Nanobody mutations against a Planctomycetota phosphohistidine phosphatase

The site on this phosphohistidine phosphatase posed a problem of mixed chemistry. A helix and a neighboring strand offered nonpolar patches among charged side chains and exposed backbone, so a binder had to bury those patches without stranding polar groups. All structures and binding changes described here were computational predictions, not observations.

Target: MDQEGHSSMSKQLLILRHAKSDHGDRTLSDHDRPLNARGREAAGTMGQFMKKQGLEPDLALCSSAVRTTETLSLLAQAGGMHPKTEFQDLLYLASATAMLELISTRAQREEQVLLVGHNPGSEDLLHVLGLGMHEMPTCTLAQVELEIDDWVLATGSVQARLLNLWLVKSLPEI

Starting nanobody: QVQLQESGGGLVQAGGSLRLSCAASGSISRILAAGWYRQAPGKQREFVAISIFGTTSEAGSVKGRFTISRDNAKNTVYLQMNSLEPEDTAVYYCNVITITGTYWGQGTQVTVSA

Backbone model:
């Protein structure tokens, strides 16, 4: 039996790259591009998968781009999730360092934080955390365990483990 | 299709207030999120405020001055803008995310004079 023990020594970071965007409307800036139909379906699928896995983040930190916002909205609806949510211009096309700094300043008592962002920052974040180089296609979810008891410690050198990396097209049977 | 109509913009002196409205009409499915963005000339569109999951989030530059609210019965989103500064001058756009898609309004001009 796994106890949901309150290990004050670890936190979980979920890193989600937005789902597939629509490039058909050339009058939209990058920031404003929505998801395409397949991306909307993928976001819903990942949300349902997260529910089945018992992944219910306490806080979502989301880039303010349309595609990340739409990804989070659809994922949460499909998974029946209602995390406390903060939208941040600073996460738009953010570097891994900027992502970690934001997490360290905005997350407080939450045990599981979802970050919804972009590449290459999402992939680079795994590398910066010492987890190797992993490709994160759209709507890929990485589950990372950080050996910290306070999110302020998320910057710099931290012991981390990659618990799971889920590509939406390759999800195990739910 | 969903159509969004913003209203409430205009010219105001610094320190003043405006209330923006965004009314959604048409074949409206469940609204998941609704918010406001703004774009000043020559700048990228930036986040202002959003209402999602029964909570709100505001950009740091407007926190404490701007308040977003929703009237779900009327499918309308409001932005109450207080203590306006010249730097708030921009076209303000409503954005609505539903189960079926994402929609933008045409924008309403807000101009704050010194």

Residues are numbered sequentially along each chain, without an antibody numbering scheme. Mutated residues belong to the binder, and their contact partners to the target. The parent is the best design at each stage, initially the starting nanobody. In that first model, binder framework residues Tyr37, Arg45, Phe47 and Trp104 joined all three CDR loops at the interface.

Mutant 1 was Arg30Ser/Ala33Met/Phe53Arg/Ser57Asp. Phe53 had packed against target Leu72, Ala76, His82 and Pro83, Ser57 had hydrogen-bonded to the Phe87 backbone, and Arg30 and Ala33 had grazed Gln77 and Ser73. From what the model said, the set likely diminished binding greatly. The nanobody adopted a different pose, with Met33 against Glu70, Arg53 salt-bridged to Asp32 and Asp57 near the like-charged Asp22. Charging two CDR2 contact residues may have undermined the original fit.

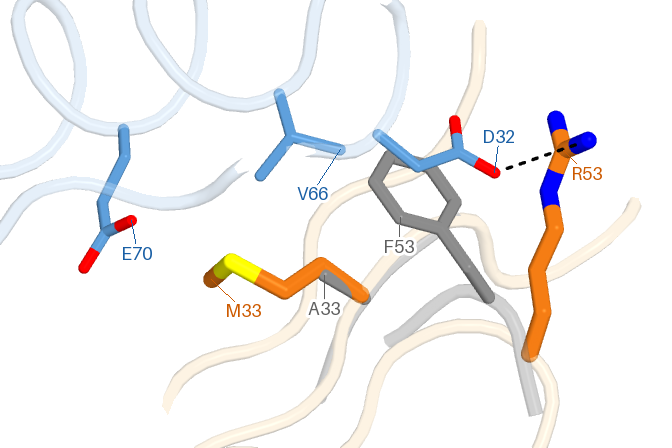
Phe53Arg and Ala33Met with target Asp32, Val66 and Glu70, the old binder laid onto the new pose (old side chains gray, new ones orange, target residues blue). Throughout, dashed lines are the polar contacts of just the one model drawn; a bond that most other predictions lack is treated as absent in the text.

Mutant 2, Thr55Asp/Glu58Tyr, changed two CDR2 residues that had no steady target contact. It was evaluated for its effect on binding, and the computed call was favorable, making it the parent. Asp55 brushed target Pro83, Lys84 and Thr85, Tyr58 stayed clear, and binder Ile52 and Phe53 gained packing on Ser73. A carboxylate near Lys84 may have helped, though neither mutation was tested alone.

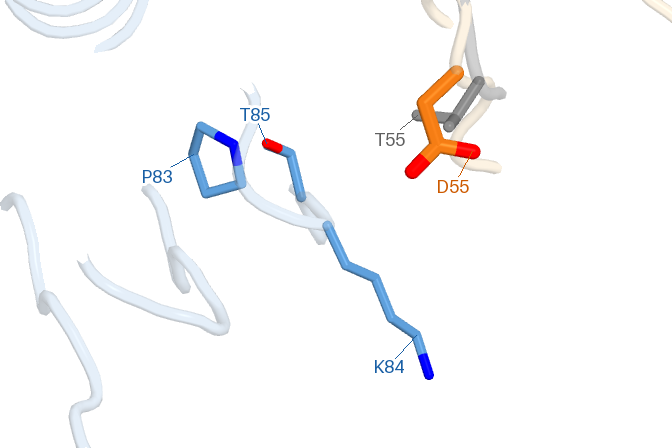
Thr55Asp with target Pro83, Lys84 and Thr85.

Mutant 3, Ala33Tyr/Thr56Lys, replaced residues that had lightly touched target Ser73 and Thr85, respectively. The pair made predicted binding much weaker. Tyr33 packed against Thr69 and Phe87, and Lys56 found no partner. Binder Leu32 lost Leu74, while Phe53 lost Leu72 and Ser73, suggesting that the large ring had pushed its neighbors off the helix.

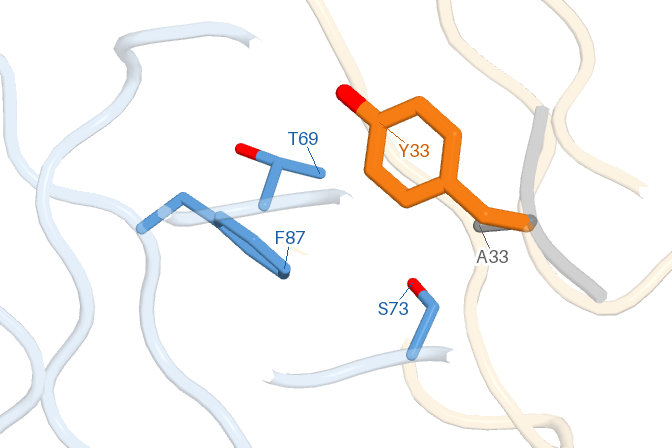
Ala33Tyr with target Thr69, Ser73 and Phe87.

Mutant 4 was Ile52Glu/Ile97Trp. Ile52 had rested on target Ser73, Thr85 and Phe87, and Ile97, in CDR3, on Thr69 and Glu70. Basically, the pair pushed predicted binding far downward, and no reliable pose emerged. Burying a carboxylate beside Phe87 or crowding the helix with an indole could each have been responsible.

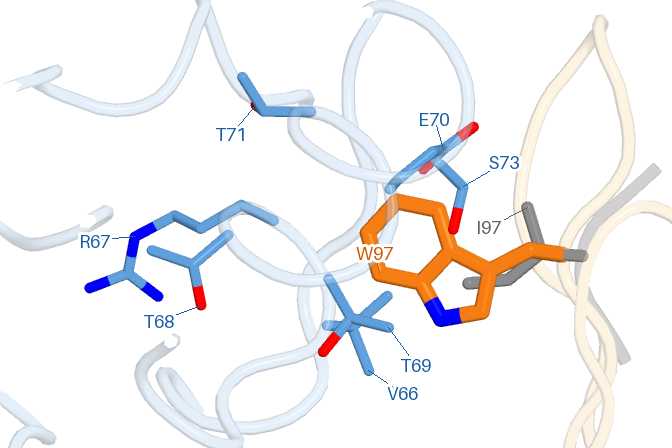
Ile97Trp, laid onto the parent's pose, with target Val66, Thr69, Glu70 and Ser73.

Mutant 5 was Leu32Lys/Ile97Thr/Thr98Ile/Ile99Leu. Leu32 had covered target Ser73, Leu74 and Gln77, and Ile97 had covered Thr69 and Glu70. Thr98 and Ile99 had skimmed Leu74, with Ile99 also near Arg40. According to the model, these mutations likely diminished binding severely. The binder could not be placed with confidence, perhaps because two nonpolar contacts with the helix had turned polar at once.

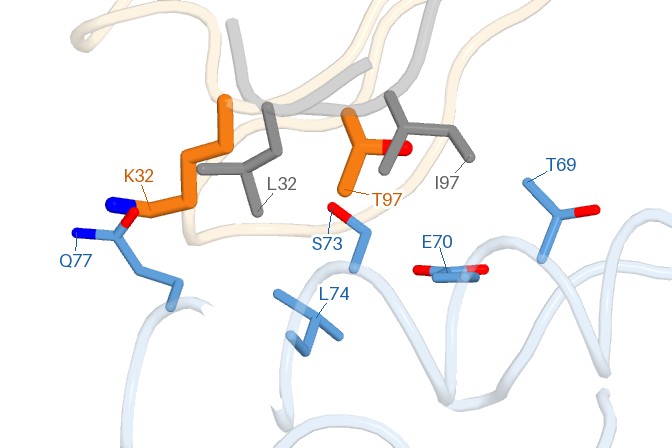
Leu32Lys and Ile97Thr with target Thr69, Glu70, Ser73, Leu74 and Gln77.

Mutant 6 was Ile50Asn/Thr100Asp. Ile50 had packed on target Phe87, and Thr100 had grazed Arg40. The predicted effect on binding was unfavorable. Both new residues kept those contacts, and binder Trp104 gained a hydrogen bond to the Asp32 backbone, so the contacts alone did not explain the loss. An amide was plausibly a poorer partner than isoleucine for the phenyl ring.

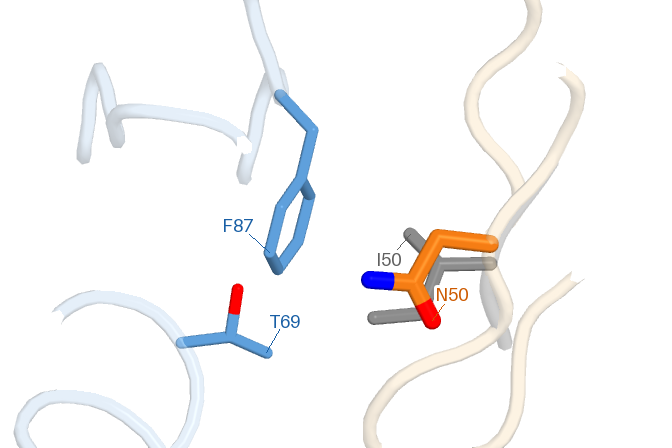
Ile50Asn with target Thr69 and Phe87.

Mutant 7 was Arg30Leu/Leu32Asp/Phe53Ile/Thr56Ala. Leu32 had lain on target Ser73, Leu74 and Gln77, and Phe53 on Leu72, Ser73, Ala76, His82 and Pro83. Arg30 and Thr56 had only brushed Gln77 and Thr85. The mutations made modelled binding far weaker and left the pose uncertain. A charge at position 32 and the missing ring at 53 were the likeliest causes.

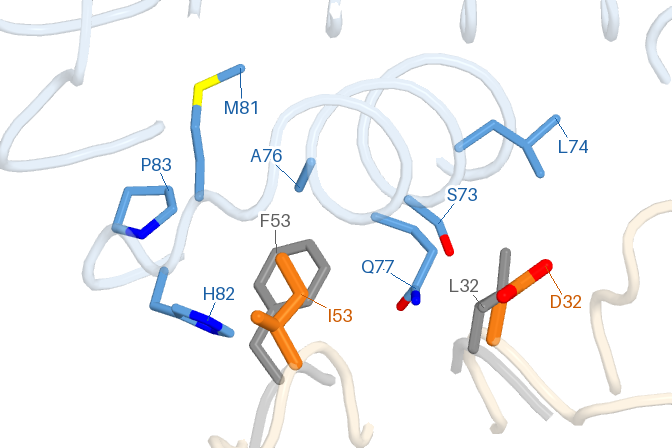
Phe53Ile and Leu32Asp with target Ser73, Leu74, Ala76, Gln77, His82 and Pro83.

Mutant 8 was Ala33Tyr/Thr56Ile/Ile97Ala/Thr100Ile. Ile97 had packed on target Thr69 and Glu70, while Ala33, Thr56 and Thr100 had skimmed Ser73, Thr85 and Arg40. In the model, the set pushed binding sharply downward. Tyr33 took over Thr69 and Glu70, Ala97 and Ile56 touched nothing steadily, and the Ile100 backbone hydrogen-bonded to Arg40. Binder Phe53 lost Leu72 and Pro83, again suggesting that tyrosine at 33 disturbed nearby packing.

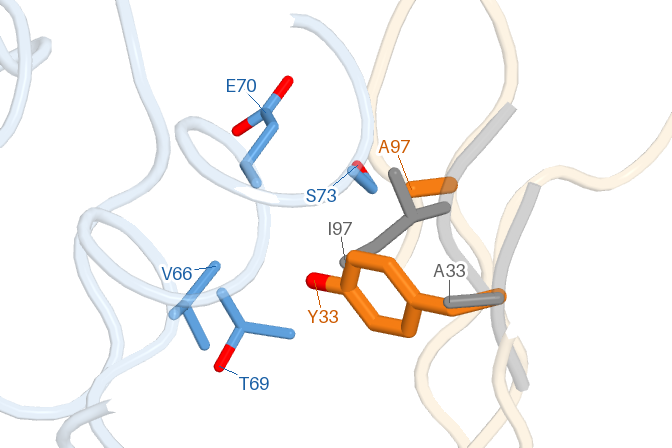
Ala33Tyr and Ile97Ala with target Val66, Thr69, Glu70 and Ser73.

Mutant 9 was Ala33Leu/Ile52Phe/Gly54Asp/Thr100Asp. Ile52 had packed on target Ser73, Thr85 and Phe87, Ala33 and Thr100 had grazed Ser73 and Arg40, and Gly54 had no partner. From what the model said, the set likely enhanced binding, and it became the parent. Leu33 reached Phe87, and Phe52 added Leu72 to its position's contacts, although binder Phe53 lost Leu72 and Leu32 lost Leu74. Asp54 remained free and Asp100 still only grazed Arg40, so better filling between helix and strand was the probable benefit.

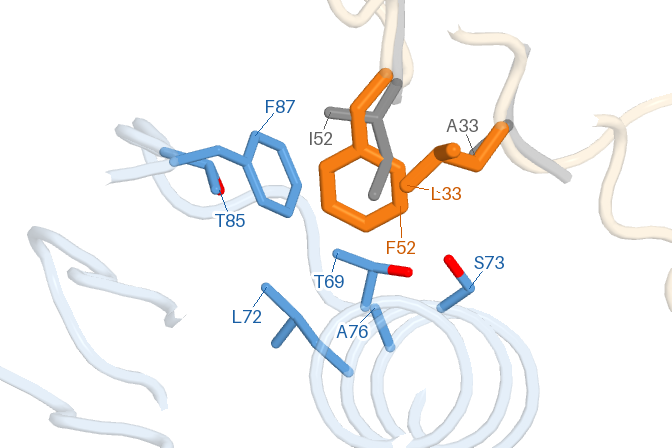
Ile52Phe and Ala33Leu with target Leu72, Ser73, Thr85 and Phe87.

Mutant 10 was Leu33Trp/Asp55Pro/Ser57Asp/Asp100Asn. In the new parent, Leu33 and Ser57 had packed on target Phe87, Asp55 and Ser57 had hydrogen-bonded to the backbone of Thr85 and Phe87, respectively, and Asp100 had brushed Arg40. The computed call on binding was strongly unfavorable, with no dependable pose. Tryptophan may have overfilled the space, while proline and aspartate may have disrupted hydrogen bonding along the strand.

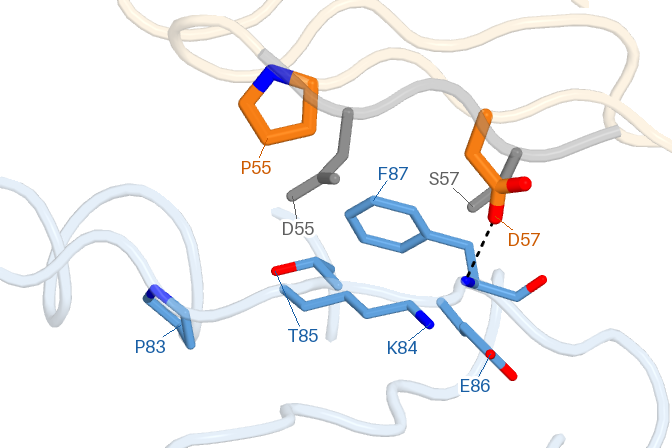
Ser57Asp and Asp55Pro with the target segment from Pro83 to Phe87.

Mutant 11 was Phe52Met/Ser57Arg. Phe52 had spanned target Leu72, Ser73, Thr85 and Phe87, and Ser57 had bonded to the Phe87 backbone. The pair made predicted binding much weaker. Met52 kept only Leu72 and Ser73. Arg57 packed on Thr85 and Phe87 and bonded to the Thr85 backbone, while binder Asp55 lost its bond there. These flexible side chains apparently could not reproduce the fit of a ring and a small hydroxyl.

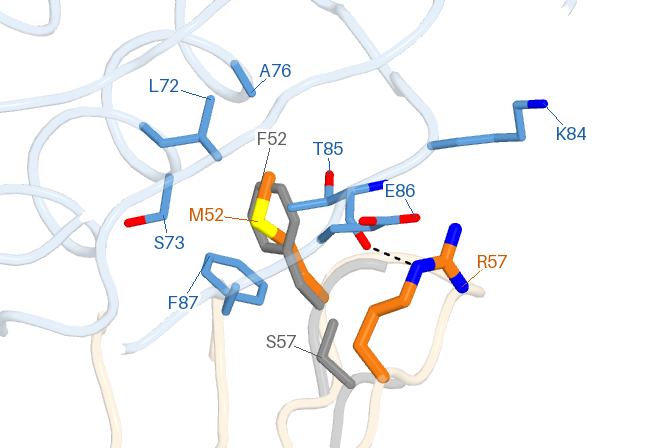
Phe52Met and Ser57Arg with target Leu72, Ser73, Thr85 and Phe87.

Mutant 12, Arg30Ser/Leu33Ala/Asp54Gly/Asp55Thr, included three reversions to the starting sequence. Arg30 had hydrogen-bonded to target Gln77 and Asp55 to the Thr85 backbone, Leu33 had packed on Phe87, and Asp54 had been free. Basically, the set pushed modelled binding downward. Ala33 merely grazed Ser73, and the other three made no steady contact. This supported a role for Leu33 or Asp55 without separating them.

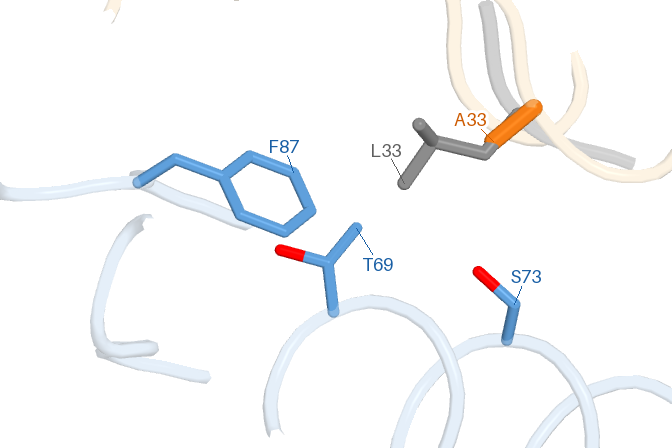
Leu33Ala with target Thr69, Ser73 and Phe87.

Mutant 13 was Arg30Leu/Phe53Pro/Thr98Arg/Ile99Met. Arg30 had bonded to target Gln77, Phe53 had packed on Ala76 and His82, and the backbones of Thr98 and Ile99 had hydrogen-bonded to Arg40. By the model's account, the set likely diminished binding greatly. Of the new residues, only Met99 held a contact, with Leu74. Losing the Phe53 ring probably mattered, and an arginine at 98 may have been repelled by Arg40.

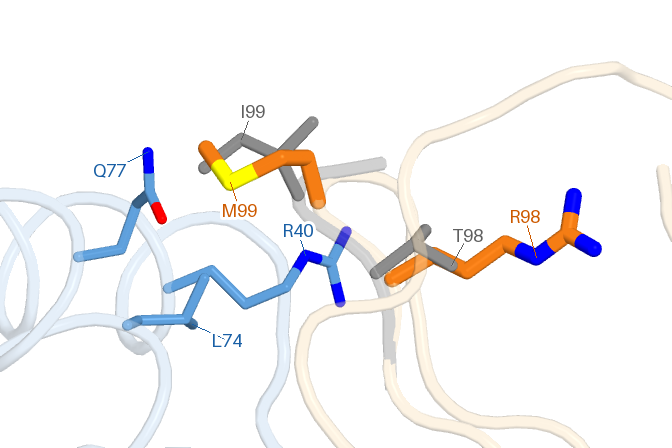
Ile99Met and Thr98Arg with target Arg40, Leu74 and Gln77.

Mutant 14 was Ser29Gly/Arg30Glu/Thr56Leu/Thr98Asp. Ser29 and Thr56 had lacked steady partners, Arg30 had bonded to target Gln77, and the Thr98 backbone had bonded to Arg40. The predicted effect on binding was about neutral, and the parent was kept. Both hydrogen bonds disappeared, Asp98 skimmed Leu74, and binder Asp55 gained packing on Lys84. Those two peripheral bonds therefore seemed dispensable, at least in this combination.

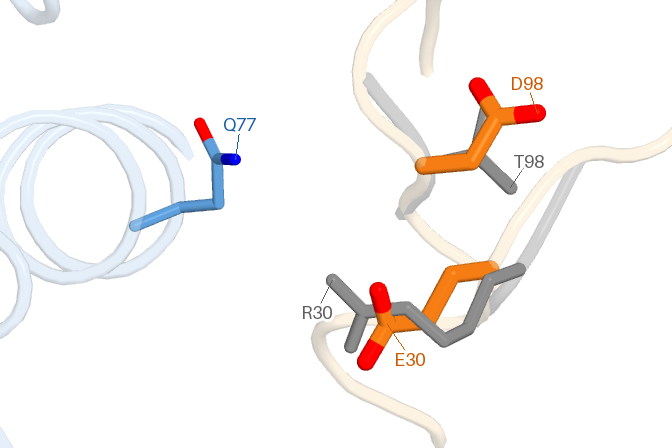
Thr98Asp and Arg30Glu with target Gln77.

Mutant 15 was Phe52Trp/Phe53Tyr/Asp55Tyr/Asp100Trp. Phe52 had packed on target Leu72, Ser73, Thr85 and Phe87, and Phe53 on Ala76 and His82. Asp55 had bonded to the Thr85 backbone, and Asp100 had grazed Arg40. The mutations made computed binding far weaker. Trp52 added Ala76 and a hydrogen bond to Thr85, but Tyr53 kept only His82, and Tyr55 traded the backbone bond for packing on Pro83 and Lys84. Trp100 still only grazed Arg40, and binder Arg30, Thr98 and Ile99 lost their hydrogen bonds. The added bulk may have shifted the loops out of position.

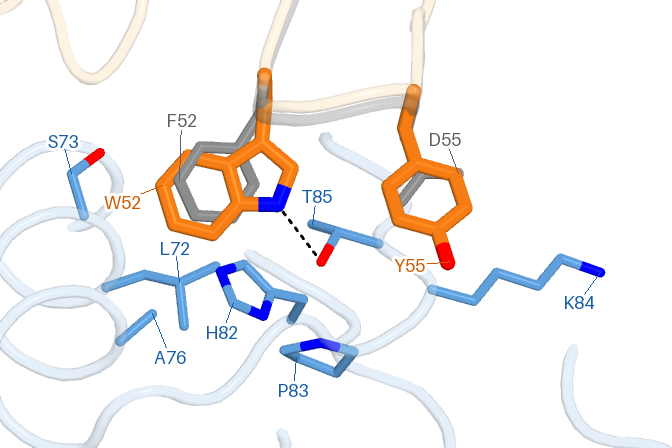
Phe52Trp and Asp55Tyr with target Leu72, Ser73, Ala76, Pro83, Lys84 and Thr85.

The best design was mutant 9, carrying Ala33Leu/Ile52Phe/Gly54Asp/Thr55Asp/Glu58Tyr/Thr100Asp relative to the start. It was predicted to bind far better than the starting nanobody, with a confidently modelled interface.

Final nanobody: QVQLQESGGGLVQAGGSLRLSCAASGSISRILLAGWYRQAPGKQREFVAISFFDDTSYAGSVKGRFTISRDNAKNTVYLQMNSLEPEDTAVYYCNVITIDGTYWGQGTQVTVSA

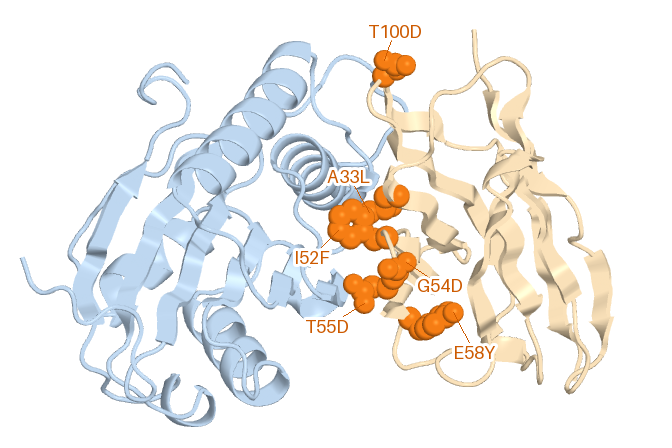
The final complex, with the target pale blue, the binder pale orange and side chains that differ from the start as orange spheres.

The predictions favored close nonpolar packing around target Phe87 and the adjacent helix, supplied by binder Leu33, Ile50 and Phe52, with Phe53 on Ala76 and His82. They also favored aliphatic residues at binder positions 32 and 97, covering Ser73 and Gln77, and Thr69 and Glu70, respectively. Along the strand, short polar side chains suited the exposed backbone, with binder Asp55 meeting Thr85 and Ser57 meeting Phe87. Binder Tyr37, Arg45, Phe47, Thr102 and Trp104 completed the interface, including an Arg45 salt bridge to target Asp32, but were never varied. Positions 29, 30, 56 and 98 appeared more tolerant.

Because every mutant combined mutations, the cautions remained inferences. The predictions favored keeping Phe53 and Ile97, and avoiding aromatic rings at binder position 33, charges at 32, 52 or 57, an amide at 50, and larger aromatics throughout CDR2.